Mutations in a Nanobody Directed at an Ilumatobacter Anti-Anti-Sigma Factor

Target, an anti-anti-sigma factor from Ilumatobacter: MSPLGRIRERGDGTTVVDLDGDADLGALPTLHQLLTRAVDRATNVVLVDLDGLTVLDDAALGLVIGAAAAARRRGVELRLVCTEPRRRERLADTRLDQIVPVDDRTTH

Starting nanobody, numbered sequentially along the chain: QVQLQESGGGLVQAGGSLRLSCAASGNTFSRLEMGWYRQAPGKEREFVAAIYIGWPPDYADSVKGRFTISRDNAKNTVYLQMNSLKPEDTAVYYCASLPPLYWGQGTQVTVSS

In silico complex, binder last:
């Protein structure tokens, strides 16, 4: 288990990244490794679940943009899961939600 | 905060080349993903290119094959090599962090026919 989160597979071709703790500047290499592994393993969709994070830096949001681009090259869609209203507002303020689809409430 | 400064713009004839530079302040530059955007008069600012950490760069369709983004972390600098320039590439070019919260002041590129 990675200190920043874990990757799990669902039976429908979806790879889920459950993030936990602080996605700050110091965590960027670990986050990069998690996202790379998830994108490489996925056959259909990568879901990156932000709800377990306490801290989410702008640099970490940048890595999500890069991971989404990498996923598209493989024909895989990367999506975010974010249910917390303040964080959703921040994703809109950074315009990330115009680049990467953000799911609100989900069975995922 | 990150401070960004573009340079290298100028006047060039169609078919020519220019290399833009974007110098960033701070010792965290090597951990930042960066992008280039441009804005022609009367138009909205549009995406040109992005350089990521550990993934291939990305380009707008209109510049793919002609422009190359690169970085030199020792110099805290991002570059945009622009080849085969066209009059429609005329714009003010901006570098930005990703997500695009911090912007440079811009450098003018003018491509004459």
């Amino acid at each position: 288990m990675s200190p920043l989160g874990r990757i799990r597979e669902r039976g429908d071709g979806t790879t889920v990244v459950d993030l936990d703790g602080d996605a700050d500047l110091g965590a960027l290499p670990t986050l990069h490794q998690l996202l790379t592994r998830a994108v490489d393993r996925a056959t259909n969709v990568v879901l990156v679940d932000l709800d377990g994070l306490t801290v989410l830096d702008d640099a970490a949001l940048g890595l999500v943009i890069g991971a989404a681009a990498a996923a598209r090259r493989r024909g895989v869609e990367l999506r975010l899961v974010c249910t917390e209203p303040r964080r959703r507002e921040r994703l809109a303020d950074t315009r990330l939600d115009q680049i990467v689809p953000v799911d609100d409430r989900t069975t995922h | 905060q990150v401070q960004l400064q573009e340079s290298g713009g100028g006047l060039v004839q169609a078919g020519g080349s220019l290399r833009l530079s974007c110098a960033a302040s701070g010792n965290t530059f090597s951990r930042l993903e960066m992008g280039w955007y441009r804005q022609a008069p009367g138009k909205e600012r549009e995406f040109v290119a992005a350089i990521y950490i550990g993934w291939p760069p990305d380009y707008a369709d209109s510049v793919k094959g002609r422009f190359t983004i690169s970085r030199d972390n020792a110099k805290n600098t991002v570059y945009l090599q622009m080849n085969s320039l066209k009059p429609e590439d005329t714009a003010v070019y901006y570098c930005a962090s990703l997500p695009p919260l911090y912007w440079g002041q811009g450098t003018q590129v003018t491509v004459s026919s």

All structures and binding changes described here are computational predictions, and none has been confirmed by measurement.

Trial 1. The D58Y/L98F/L101F mutant is predicted to be strongly affinity-reducing. In the starting design, nanobody Asp58 in CDR2 forms a salt bridge with target Arg72. In CDR3, Leu101 rests against the target's own Asp58 and Thr94, while Leu98 only grazes the surface. The variant has no reliable pose, and either the lost charge or the added bulk could be responsible.

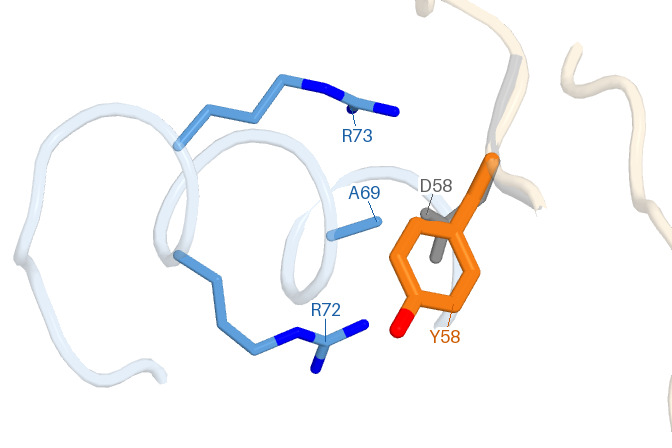
D58Y near target Ala69, Arg72 and Arg73, overlaid on the earlier pose, with the old side chain gray, the new one orange and target residues blue. Here and below, any dashes link polar atoms that lie close in one sampled model; the discussion ignores those that don't recur across predictions.

Trial 2. P99F with L101R weakens predicted affinity relative to the current lead, still the starting design. Pro99 in CDR3 lies against target Leu61, Ile65 and Thr94, and phenylalanine extends this contact to target Asp58 and Leu96. Arg101, however, finds no steady partner, and nanobody Tyr52 loses target Ile65. These losses may outweigh the broader packing.

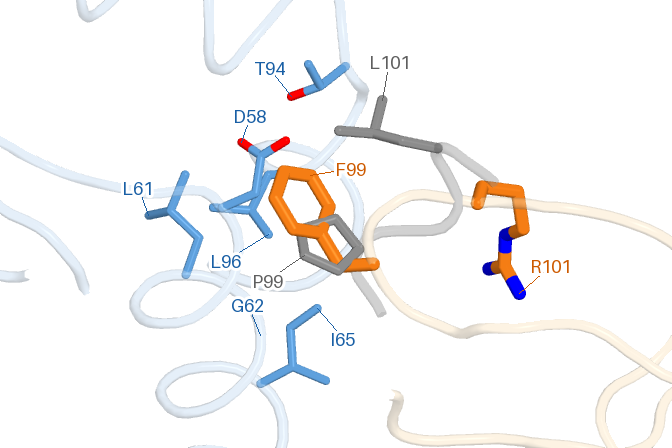
P99F and L101R with target Asp58, Leu61, Ile65, Thr94 and Leu96.

Trial 3. The E33I/L101G variant's predicted affinity sinks far below that of the current lead. Glu33 in CDR1 originally touches target Leu63, and glycine removes the side chain with which Leu101 meets target Asp58 and Thr94. No dependable complex emerges, so the two effects cannot be separated.

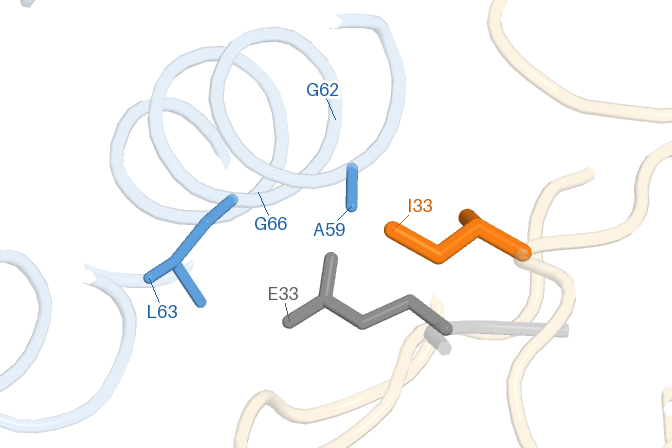
E33I near target Ala59, Gly62, Leu63 and Gly66.

Trial 4. Relative to the current lead, L32N with P99V seems to leave predicted complex formation about the same, and the pair is not kept. Nanobody residue 32 in CDR1 has no steady contact in either form. Val99 retains target Leu61 and Ile65 and exchanges Thr94 for Asp58, which suggests that a small aliphatic side chain can stand in for proline.

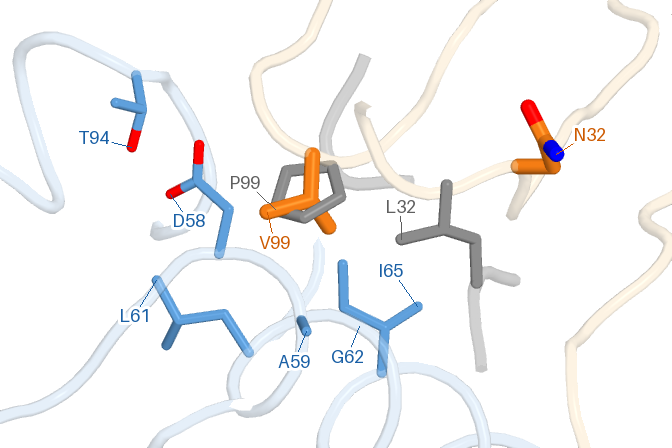
P99V and L32N with target Asp58, Leu61, Ile65 and Thr94.

Trial 5. The CDR2 pair Y52F/P57R underperforms the current lead in predicted binding. Tyr52 covers target Ile65, Gly66 and Ala69, and the Pro57 backbone hydrogen-bonds to target Arg73. The variant cannot be placed with confidence. Arginine may loosen the loop or repel the nearby target arginines, although the missing tyrosine hydroxyl could also matter.

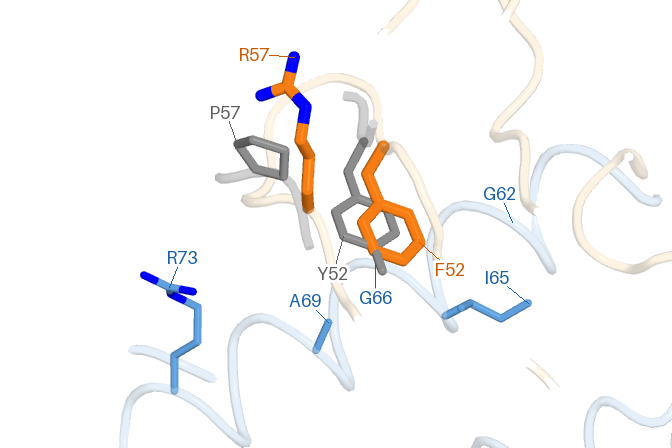
Y52F and P57R near target Ile65, Gly66, Ala69 and Arg73.

Trial 6. The P56S/D58T/P99T mutant is computed to lower affinity sharply. Pro56 in CDR2 only brushes target Arg73, but the other mutations remove the charge that pairs with target Arg72 and put a hydroxyl where Pro99 meets target Leu61 and Ile65. Losing two prolines may also make the loops more flexible. No convincing pose remains to distinguish these causes.

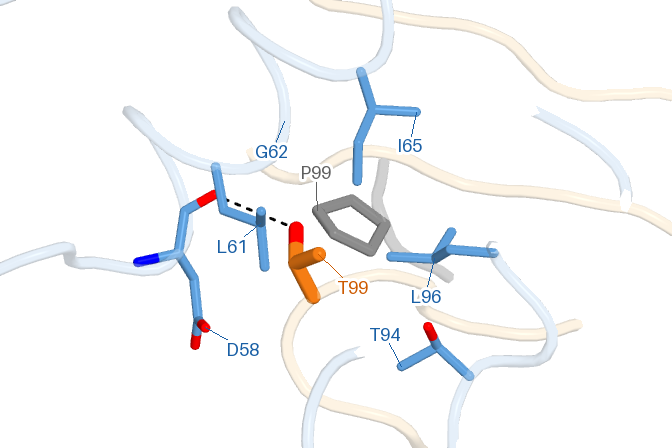
P99T near target Leu61, Ile65, Thr94 and Leu96.

Trial 7. W55Y weakens predicted affinity for the target. Trp55 in CDR2 spreads across target His32, Leu35, Leu63, Gly66, Ala67 and Ala70, where the small glycine and alanines leave room for a flat ring. Tyrosine gains a hydrogen bond to target Thr36 but gives up Leu35 and Leu63. In this background, the new bond apparently does not repay the lost hydrophobic contact.

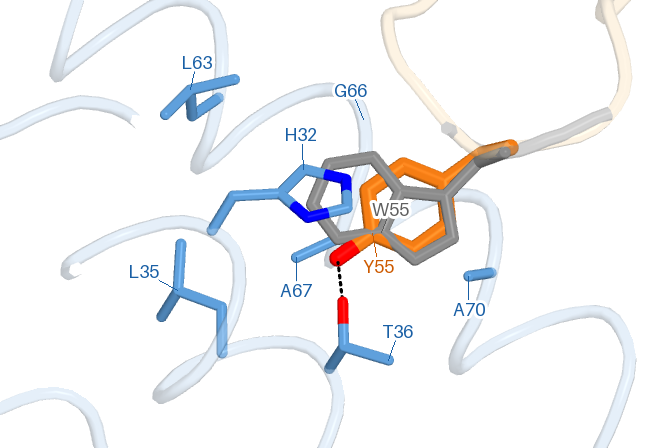
W55Y with target His32, Leu35, Thr36, Leu63 and Ala67.

Trial 8. The P100H variant's affinity is expected to fall well below that of the current lead. Pro100 in CDR3 makes only glancing contact with target Thr94, yet its replacement leaves no trustworthy pose. The contacts do not explain this, though proline may help shape this version of the loop.

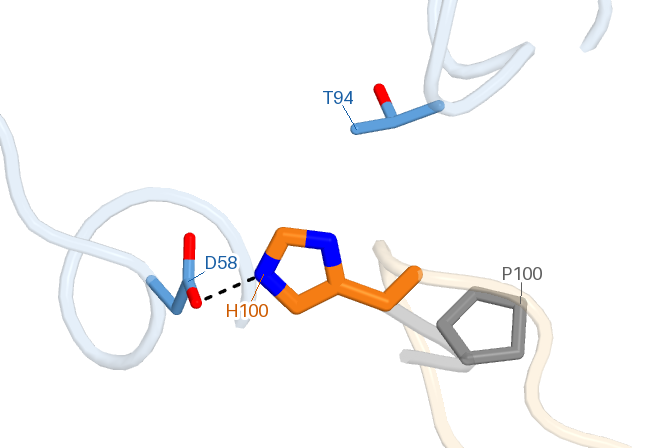
P100H near target Asp58 and Thr94.

Trial 9. Relative to the current lead, P100Q is predicted to disfavor complex formation strongly. Glutamine, like histidine, yields no settled complex in place of the proline beside target Thr94. The shared result suggests that the starting CDR3 depends on the backbone restraint of Pro100.

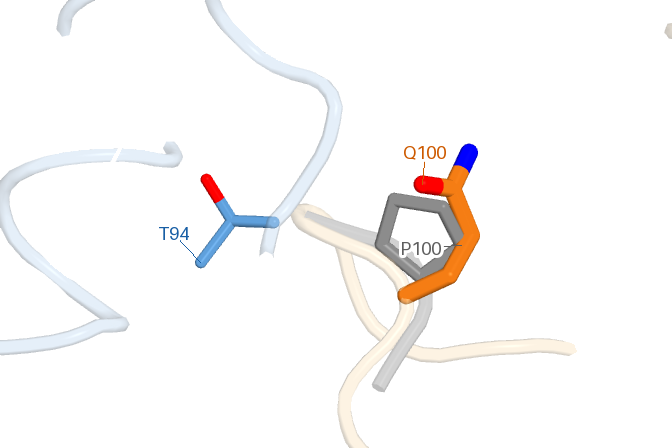
P100Q near target Thr94, overlaid on the earlier pose.

Trial 10. W55Q underperforms the current lead by a wide predicted margin. Glutamine can form hydrogen bonds but lacks the broad face that tryptophan lays over target Leu63, Gly66, Ala67 and Ala70, and the pose becomes uncertain. Tyrosine costs less here, so an aromatic ring appears important.

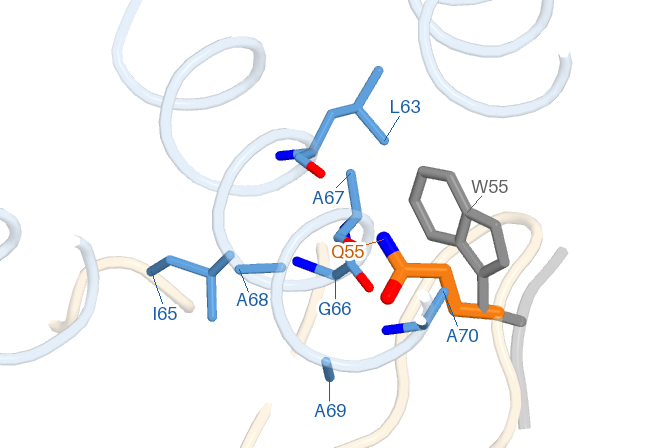
W55Q near target Leu63, Gly66, Ala67 and Ala70, overlaid on the earlier pose.

Trial 11. The I53Y/D58Q mutant is classed by prediction as strongly affinity-reducing. Ile53 in CDR2 fits against target His32 and Leu63, and its backbone hydrogen-bonds to that histidine. Tyrosine may crowd this site, while neutral glutamine cannot preserve the salt bridge to target Arg72. Without a credible pose, both explanations remain open.

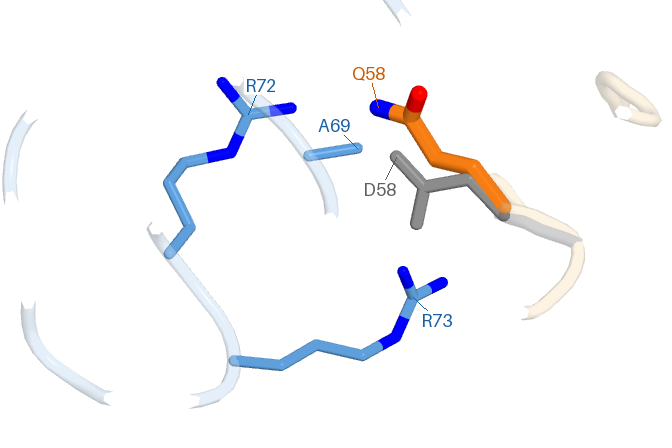
D58Q near target Ala69, Arg72 and Arg73, overlaid on the earlier pose.

Trial 12. L101S lowers predicted affinity for the target. Serine replaces the leucine's packing against target Asp58 and Thr94 with a hydrogen bond to that aspartate. A bond that must compete with water is plausibly worth less than the surface that leucine buries.

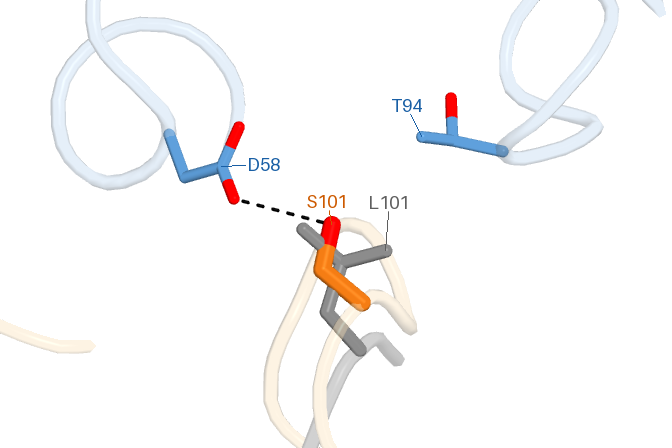
L101S with target Asp58 and Thr94.

Trial 13. With W55Y and P99L together, predicted affinity rises above that of the current lead, and the variant takes its place. Tyr55 again hydrogen-bonds to target Thr36, but now keeps contact with Leu63. Leu99 retains the proline's contacts with target Leu61, Ile65 and Thr94 and adds Asp58, while neighboring Leu98 settles against target Ile65. Since W55Y alone is unfavorable, P99L makes the difference in the Tyr55 background, probably by filling this largely nonpolar patch more fully. Its effect alongside Trp55 is untested.

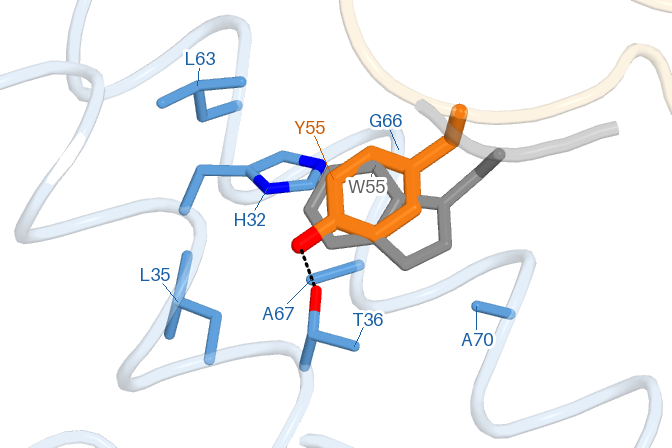
W55Y with target His32, Thr36, Leu63, Gly66 and Ala70.

Trial 14. Relative to the new lead, P100H is predicted to favor complex formation, and it is carried forward. Pro100 simply rests on target Thr94. Histidine keeps that contact, packs against and hydrogen-bonds to target Asp58, and makes a backbone-to-backbone hydrogen bond with Thr94, which a proline nitrogen could not donate. Nanobody Leu101 meanwhile loses its backbone bonds to target Thr94 and Arg95. The same mutation is strongly unfavorable in trial 8, so Tyr55 and Leu99 may position the loop in a way that lets histidine reach its partners.

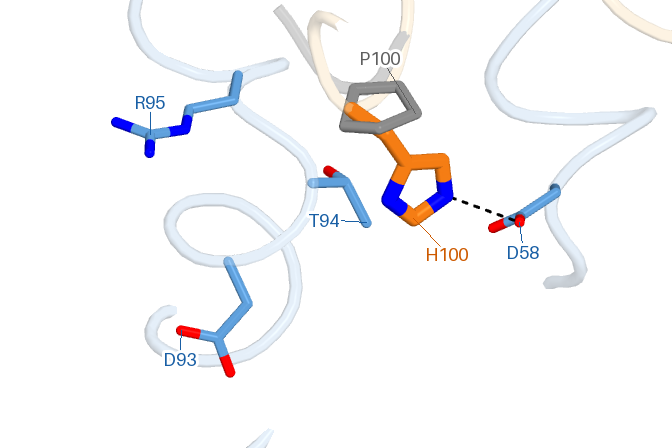
P100H with target Asp58, Asp93, Thr94 and Arg95.

Trial 15. The E33R/L98R pair falls far short of the current lead in computed binding. Glu33 now lies against target Gly62, and Leu98 against target Ile65. Long, charged side chains are probably hard to accommodate on this uncharged stretch of helix, although the variant gives no reliable pose to show it.

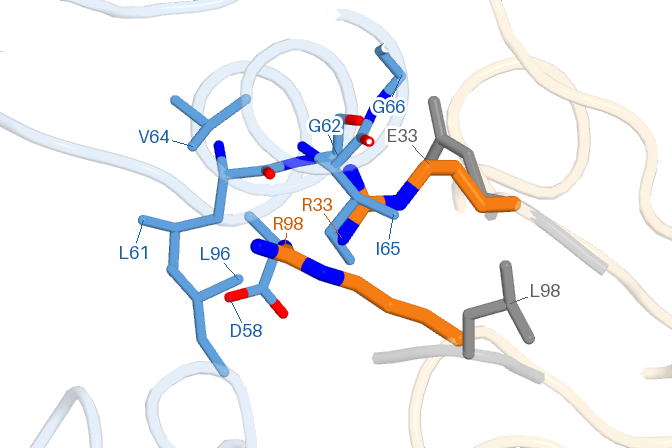
E33R and L98R near target Leu61, Gly62 and Ile65, overlaid on the earlier pose.

Trial 16. The P56Y/H100K mutant is predicted to reduce affinity greatly. In the current lead, Pro56 touches target Arg73 and hydrogen-bonds to it through the backbone, while His100 engages target Asp58 and Thr94. Lysine could in principle pair with the aspartate, but no well-defined complex results. Losing either the compact histidine ring or the CDR2 proline may be the cause.

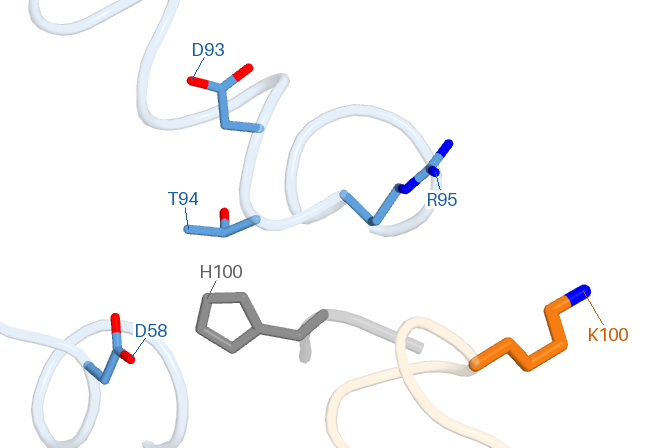
H100K near target Asp58, Asp93, Thr94 and Arg95, overlaid on the earlier pose.

Trial 17. Together, E33D, D58E and L99I severely weaken predicted affinity. In the current lead, Glu33 meets target Gly62, nanobody Asp58 pairs with target Arg73, and Leu99 contacts a patch that now extends to target Leu96. Each mutation preserves chemical class but alters length or branching. The loss of a dependable pose suggests that shape matters at one or more of these sites.

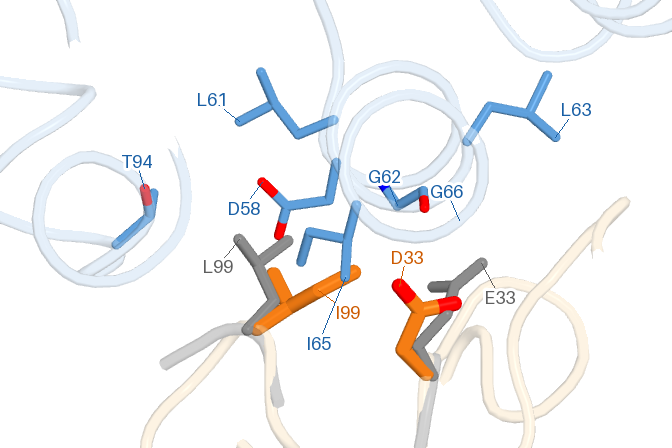
L99I and E33D near target Leu61, Gly62, Ile65 and Thr94, overlaid on the earlier pose.

Trial 18. The F29Q/E33A/I53L variant's predicted affinity climbs above that of the current lead, and all three mutations are kept. Phe29 in CDR1 has no steady contact, whereas Gln29 lies against target Asp58 and Ala59. Ala33 touches target Ile65 where glutamate touched Gly62, and Leu53 firms up a marginal contact with target Leu63. Nanobody Ser30 also gains a hydrogen bond to target Asp58, and Leu32 reaches target Ala59. Removing the glutamate may let CDR1 approach more closely, but no single mutation can be credited.

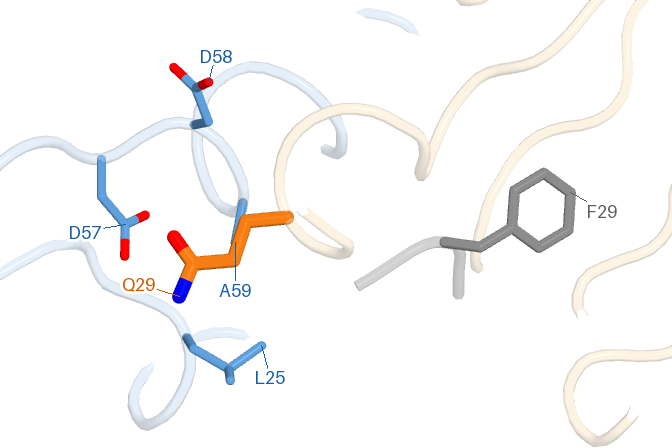
F29Q near target Leu25, Asp57, Asp58 and Ala59, with the previous nanobody overlaid on the new pose.

Trial 19. Relative to the current lead, Y52T, Y55A and P56V are together expected to disfavor complex formation greatly. They remove both rings that cover the target helix from Leu63 to Ala70, the hydrogen bond to target Thr36, and a proline beside target Arg73. The smaller side chains probably leave this surface poorly covered, and no confident placement is obtained.

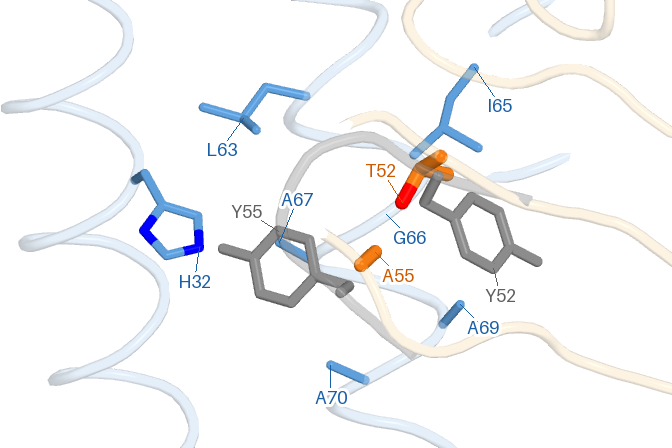
Y55A and Y52T near target His32, Ile65, Gly66 and Ala70, overlaid on the earlier pose.

The best design overall is that of trial 18, carrying F29Q, E33A, I53L, W55Y, P99L and P100H. It has a confidently modelled interface and is predicted to bind far better than the starting nanobody.

Final sequence: QVQLQESGGGLVQAGGSLRLSCAASGNTQSRLAMGWYRQAPGKEREFVAAIYLGYPPDYADSVKGRFTISRDNAKNTVYLQMNSLKPEDTAVYYCASLLHLYWGQGTQVTVSS

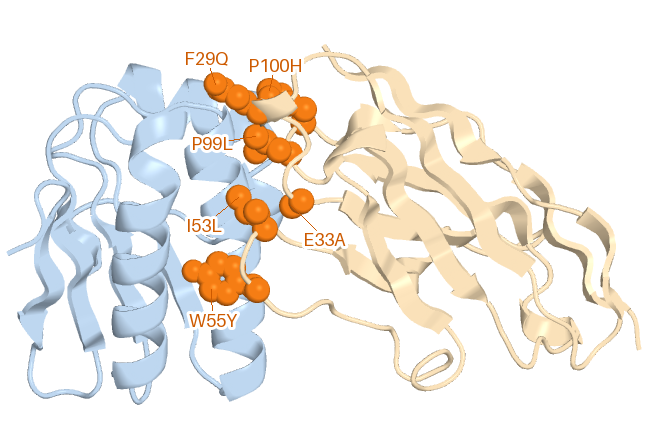
The final complex, with the target pale blue, the nanobody pale orange and the side chains that differ from the start shown as orange spheres.

The predictions favor a binder that covers the target helix from Leu61 to Ala70 with aromatic and aliphatic side chains. Nanobody Tyr52 and Tyr55 lie over its glycine and alanines, with Tyr55 also bonding to target Thr36. Leu53 meets target Leu63, Ala33 and Leu98 meet target Ile65, and Leu99 fills the patch formed by target Leu61, Ile65, Thr94 and Leu96. Leucine is also preferred to serine at position 101.

Polar contacts border this core. Nanobody Asp58 pairs with target Arg73 (Arg72 at the start), and the CDR2 backbone bonds to target His32 and Arg73. Target Asp58 receives hydrogen bonds from nanobody Ser30 and His100, with Gln29 alongside. Tyr55 and His100 depend on context, since each is unfavorable alone in the starting design and succeeds only in designs containing Leu99.

The predictions argue against a nonaromatic residue at nanobody position 55. On the weaker evidence of combined mutations, they also discourage replacing nanobody Asp58, Pro56 or Pro57, and placing arginine against the nonpolar face of the helix.